A tyrosine on a loop of uS5, a protein of the bacterial small ribosomal subunit, marked one end of the site for this antibody Fv. From there the site extended across strands bearing leucines and lysines.

Target sequence: MQEAGIGTTTDGIQEKLVAVRRTAKVVKGGRVFGFSALVVAGDGDGKVGFGLGKAREVPSAIQKATENARRNMISVPLYGATLHHAIKATHASSTVLMLPASEGTGVIAGNAMRAIFEVMGVQNVLAKCIGSSNPINVVRATFKGLKQMETPESVAAKRGKAIEEIVE

Starting antibody: VH: QVQLVQSGAEVKKPGASVKVSCKASGYDFDLYYMNWVRQAPGQGLEWMGWIIPGYGFTNYAQKVQGRVTMTADTSTSTAYMDLRSLRSDDTAVYYCARSPISYYNRALDVWGQGTTVTVSS VL: DIVMTQTPLSLSVTPGQPASISCKSSQSLVYYNGDTFLYWYLQKPGQPPQLLIYKVSNRFSGVPDRFSGSGSGTDFTLKISRVEAEDVGIYYCMQGRQLPYTFGQGTKVEIK

All structures and outcomes were computed predictions, and none was checked by experiment. Residues are numbered sequentially along each chain, without an antibody numbering scheme. Each trial was compared with the template, the best design up to that point.

Trial 1 changed heavy-chain I to M at position 101, in CDR-H3, and predicted binding was weaker. The isoleucine had rested against target A86 and P100, with a backbone hydrogen bond to A86. The variant could not be placed reliably on the target, so a preference for the stiffer, branched side chain was only an inference. The template was unchanged.

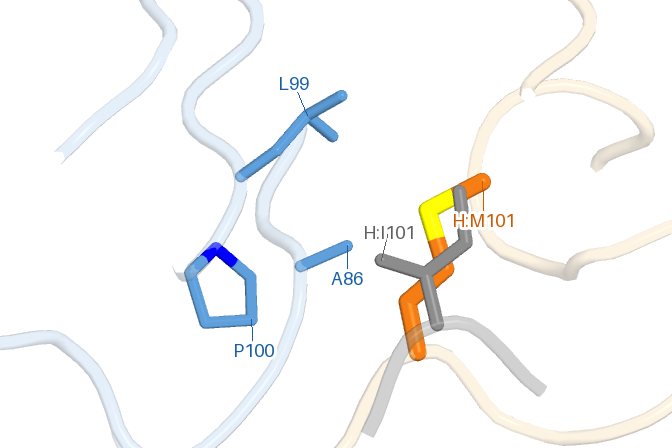
Heavy-chain I to M at position 101, with the old side chain in gray, the new one in orange, and target A86, L99 and P100 in blue. Each close-up shows one of several predicted models, with close polar atoms joined by dashes; the text goes by what most predictions agree on, which may be fewer bonds.

In trial 2, heavy-chain Y to F at position 55, in CDR-H2, scored far above the template. The tyrosine had lain against target L99, L126, A127 and K128, hydrogen bonding to the backbone from L126 to K128. Phenylalanine gave up those bonds, kept the packing and also reached target L97. This largely nonpolar patch probably suited a ring with no hydroxyl to bury. The mutation was carried forward.

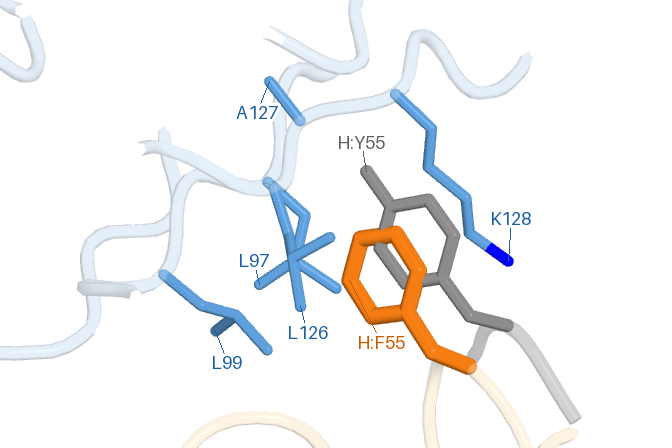
Heavy-chain Y to F at position 55, with target L97, L99, L126, A127 and K128.

Trial 3 combined heavy-chain D to F at position 28, D to Y at position 30 and I to M at position 101, and predicted affinity was much lower. Both CDR-H1 aspartates had formed salt bridges with target K88, which neutral rings cannot do. No dependable structure emerged, and the loss of charge could not be separated from the methionine, already unfavorable alone. None was kept.

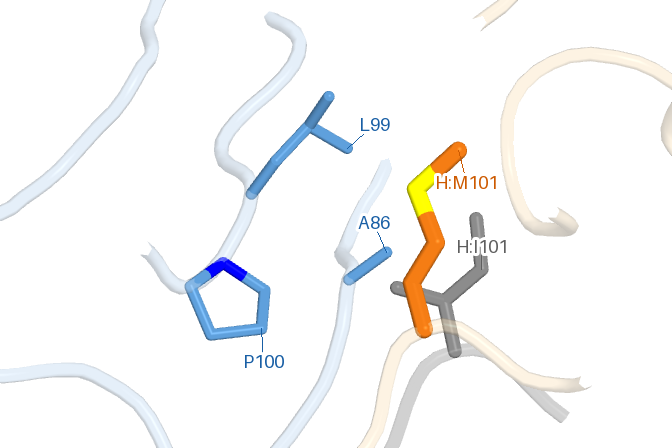
Heavy-chain I to M at position 101, near target A86, L99 and P100.

Trial 4 introduced heavy-chain D to S at position 28 and Y to K at position 103, with light-chain Y to A at position 31, a set predicted to be tolerated. Serine lost the salt bridge to target K88, and alanine lost a glancing contact with target Y79. Lysine let go of target T82, P100 and A101 but retained Y79 and the backbone hydrogen bond with H84. Heavy-chain D30 may have sufficed to pair with target K88. With no gain, the template stayed.

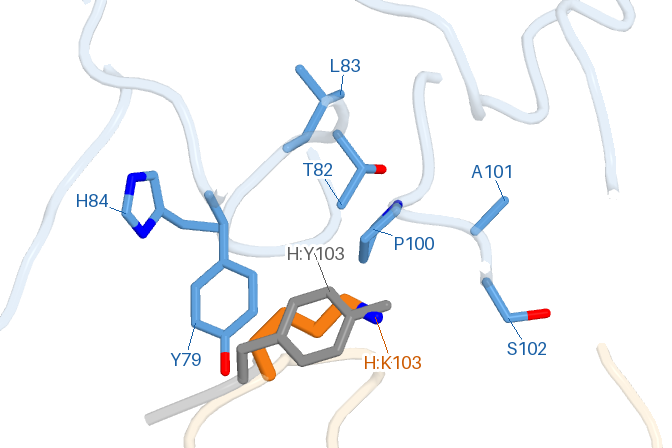
Heavy-chain Y to K at position 103, with target Y79, T82, H84 and P100.

In trial 5, heavy-chain I to K at position 52, F to W at position 55 and N to W at position 105 were together predicted to be very damaging. Heavy-chain I52 had grazed target L99, F55 had sat among the target's leucines, and N105 had lacked a lasting partner. A charge and a larger ring may have fitted that nonpolar patch poorly, but the modelled complex was too uncertain to tell. The set was dropped.

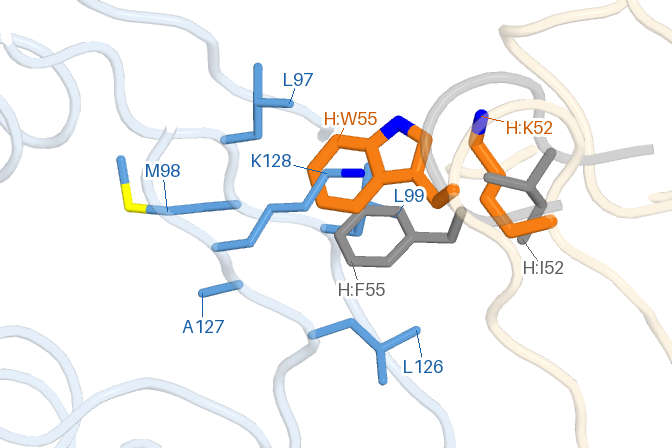
Heavy-chain F to W at position 55 and I to K at position 52, with target L97, L99 and L126.

Trial 6 made heavy-chain L to M at position 31, G to V at position 54 and Y to A at position 103, and scored far below the template. The leucine had covered target A86 and I87, the glycine backbone had hydrogen bonded to target K128, and the tyrosine had spanned target Y79, T82 and P100. Crowding by valine or lost packing with alanine was plausible, though no trustworthy structure showed either. The template stood.

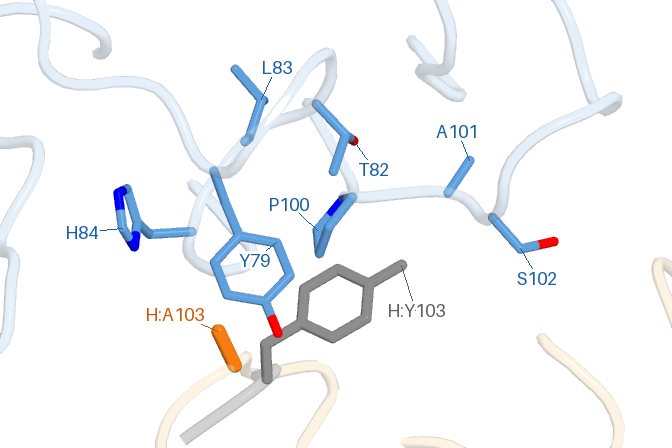
Heavy-chain Y to A at position 103, beside target Y79, T82, H84 and P100.

With light-chain N to Y at position 33, in CDR-L1, trial 7 gave stronger predicted binding. Both residues touched target Y79, but an aromatic ring probably offered it a broader surface. Light-chain Y31 also settled against target Y79, and light-chain Y54 against target V167. This variant became the template.

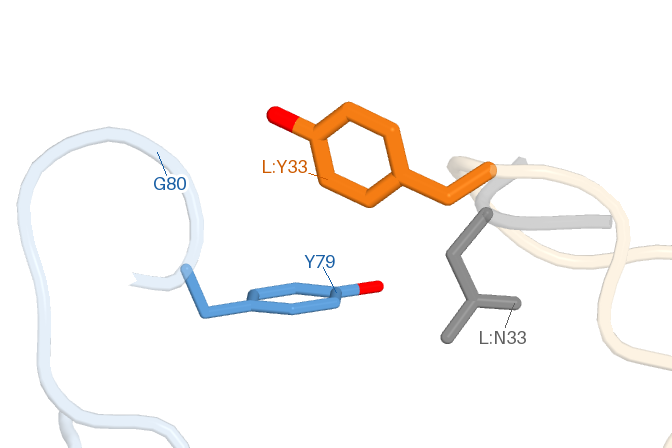
Light-chain N to Y at position 33, with target Y79 and G80.

Trial 8 joined heavy-chain Y to P at position 103 and Y to S at position 104 with light-chain Y to N at position 31, and predicted affinity was higher. Proline, which has no amide hydrogen, lost the backbone bond with target H84 yet nestled against Y79, T82, H84 and P100. Serine touched target Y79 where tyrosine had touched P152, and asparagine replaced packing on Y79 with a hydrogen bond.

Nearby, light-chain D35 gained packing and a hydrogen bond with target Y79, and light-chain Y33 reached target G80. Heavy-chain I52 and I101 lost their packing on target L99 and A86, respectively. A closer fit around Y79 may have outweighed the losses, although no single mutation could be credited. All three were carried forward.

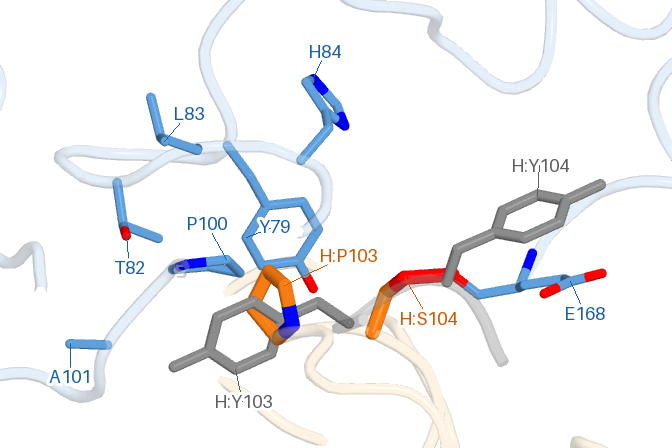
Heavy-chain Y to P at position 103 and Y to S at position 104, with target Y79, T82, H84 and P100.

Trial 9, light-chain K to I at position 55, scored level with the template. Neither side chain at this CDR-L2 position made a consistent contact with the target, which probably explained why removing the charge mattered little. The mutation was not retained.

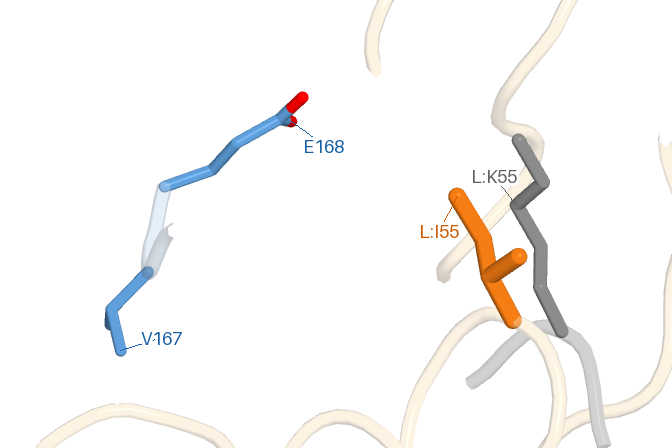
Light-chain K to I at position 55, with target V167 and E168.

In trial 10, heavy-chain L to M at position 31, I to G at position 101 and S to Y at position 104 made predicted binding weaker. Methionine preserved the contacts with target A86 and I87, and tyrosine added target H84 and P152. Glycine made a backbone hydrogen bond with target A86 but had no side chain to cover L99 and P100. Heavy-chain F57 gained target I108, while heavy-chain D30 lost its packing on K88 and L97. The missing isoleucine was a likely cause, in keeping with trial 1, and the template remained.

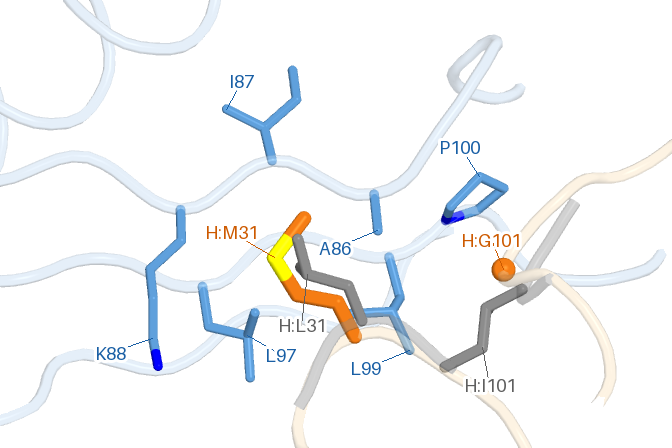
Heavy-chain L to M at position 31 and I to G at position 101, with target A86, I87, L99 and P100.

Trial 11 changed heavy-chain S to D at position 104 and left predicted affinity about the same. Aspartate leaned on target Y79 as serine had, suggesting that a small polar residue served here with or without a charge. Serine stayed in the template.

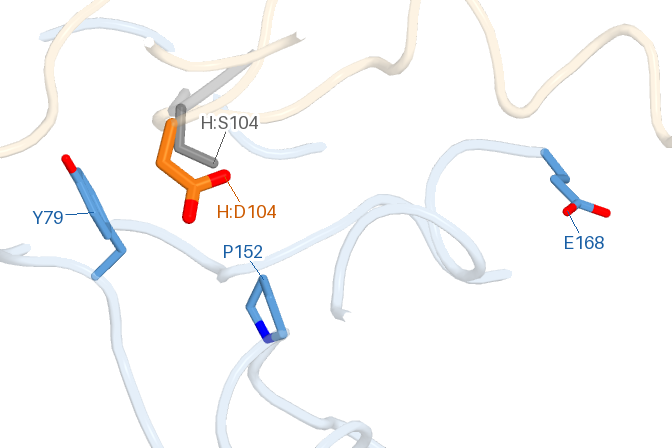
Heavy-chain S to D at position 104, with target Y79, P152 and E168.

Trial 12 combined heavy-chain G to A at position 54 with light-chain K to T at position 55 and R to L at position 59, and was predicted to be advantageous. Alanine kept the backbone hydrogen bond to target K128, neither light-chain position engaged the target steadily before or after, and heavy-chain F55 lost contact with target L97. These contacts did not explain the gain. All three mutations entered the template.

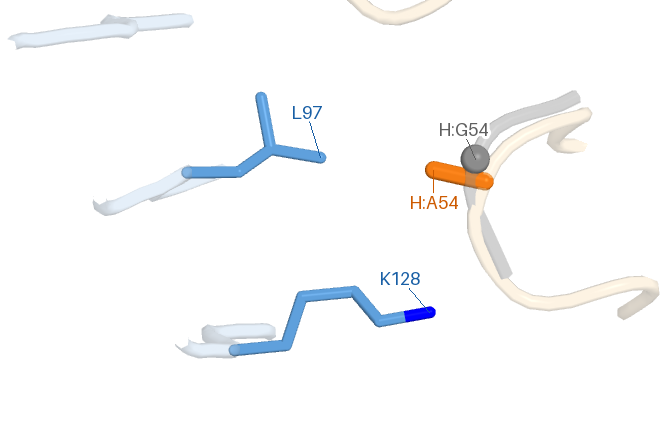
Heavy-chain G to A at position 54, with target L97 and K128.

For trial 13, heavy-chain D to M at position 30, L to W at position 31 and S to T at position 104 gave much weaker predicted binding. Methionine lost the salt bridge to target K88 and the contact with L97, only brushing L99. Tryptophan spread from target A86 and I87 onto K88 and L97, and heavy-chain D28 lost its salt bridge too. Threonine still touched target Y79, and heavy-chain F57 gained target I108. The added nonpolar contact apparently could not repay leaving K88 without an acidic partner. The set was discarded.

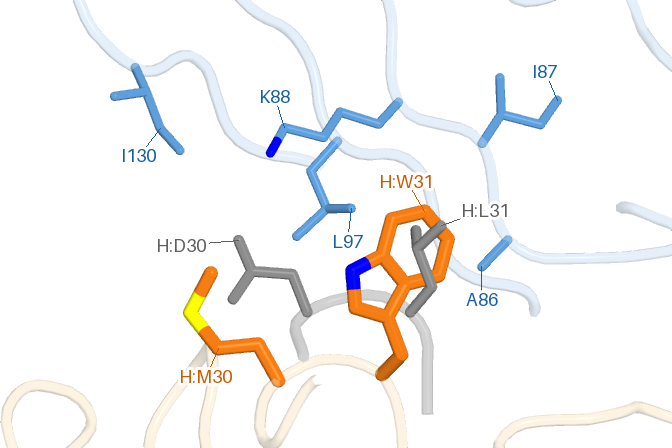
Heavy-chain L to W at position 31 and D to M at position 30, with target A86, I87, K88 and L97.

In trial 14, heavy-chain F to I at position 55 and P to Y at position 103, with light-chain Y to N at position 33, scored far below the template. Isoleucine held target L99 and L126 but missed A127 and K128, and asparagine lost target G80. Tyrosine restored the backbone bond with target H84 while trading packing on H84 and P100 for A101 and S102. Heavy-chain I101 and S102 gained contacts along target H84 to A86, whereas heavy-chain D28 and D30 lost packing on target K88. Removing two rings that had each helped alone probably contributed to the drop. The template was kept.

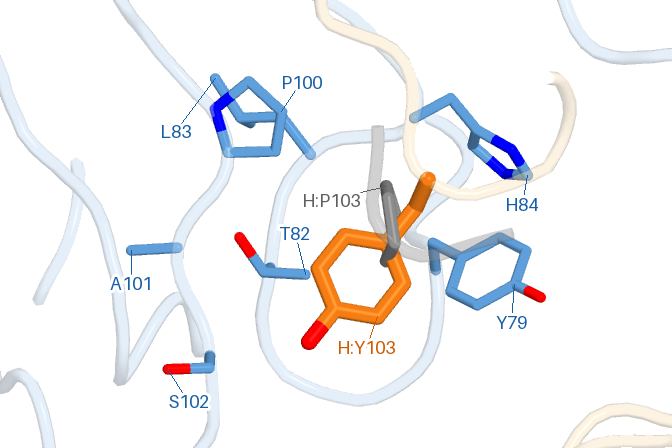
Heavy-chain P to Y at position 103, with target Y79, T82, H84, P100, A101 and S102.

The best design overall came from trial 12, and its predicted affinity was far higher than that of the starting antibody. It carried heavy-chain A54, F55, P103 and S104, and light-chain N31, Y33, T55 and L59.

Final antibody: VH: QVQLVQSGAEVKKPGASVKVSCKASGYDFDLYYMNWVRQAPGQGLEWMGWIIPAFGFTNYAQKVQGRVTMTADTSTSTAYMDLRSLRSDDTAVYYCARSPISPSNRALDVWGQGTTVTVSS VL: DIVMTQTPLSLSVTPGQPASISCKSSQSLVNYYGDTFLYWYLQKPGQPPQLLIYTVSNLFSGVPDRFSGSGSGTDFTLKISRVEAEDVGIYYCMQGRQLPYTFGQGTKVEIK

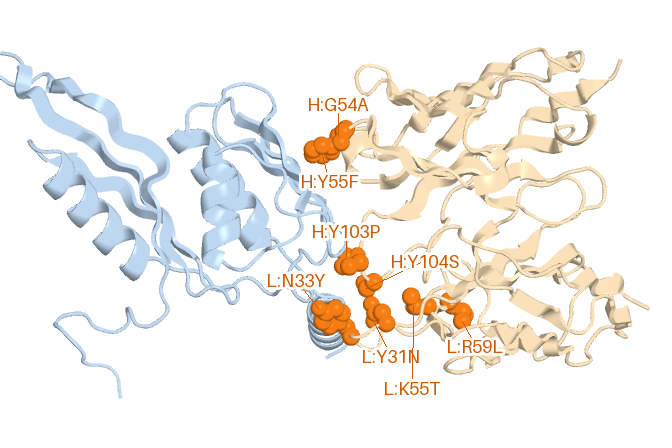
The whole final complex, with the target in pale blue, the antibody in pale orange and the side chains that differ from the start as orange spheres.

The predictions favored a binder that met each part of the site with matching chemistry. Around target L99, P100 and L126, they preferred nonpolar side chains, especially phenylalanine at heavy-chain position 55 and isoleucine at 101. Target K88 called for an acidic partner, supplied by heavy-chain D30 and the seemingly more dispensable D28, with heavy-chain L31 covering target A86 and I87. Target Y79 was best served by an aromatic ring at light-chain position 33, hydrogen bonds from light-chain N31 and D35, and heavy-chain P103 followed by a small polar residue.

The predictions disfavored tyrosine at heavy-chain position 55 and methionine at 101. Less certainly, because these mutations came in groups, they also argued against stripping target K88 of its salt bridges, and against heavy-chain variants with valine at 54, tryptophan or isoleucine at 55, or glycine at 101.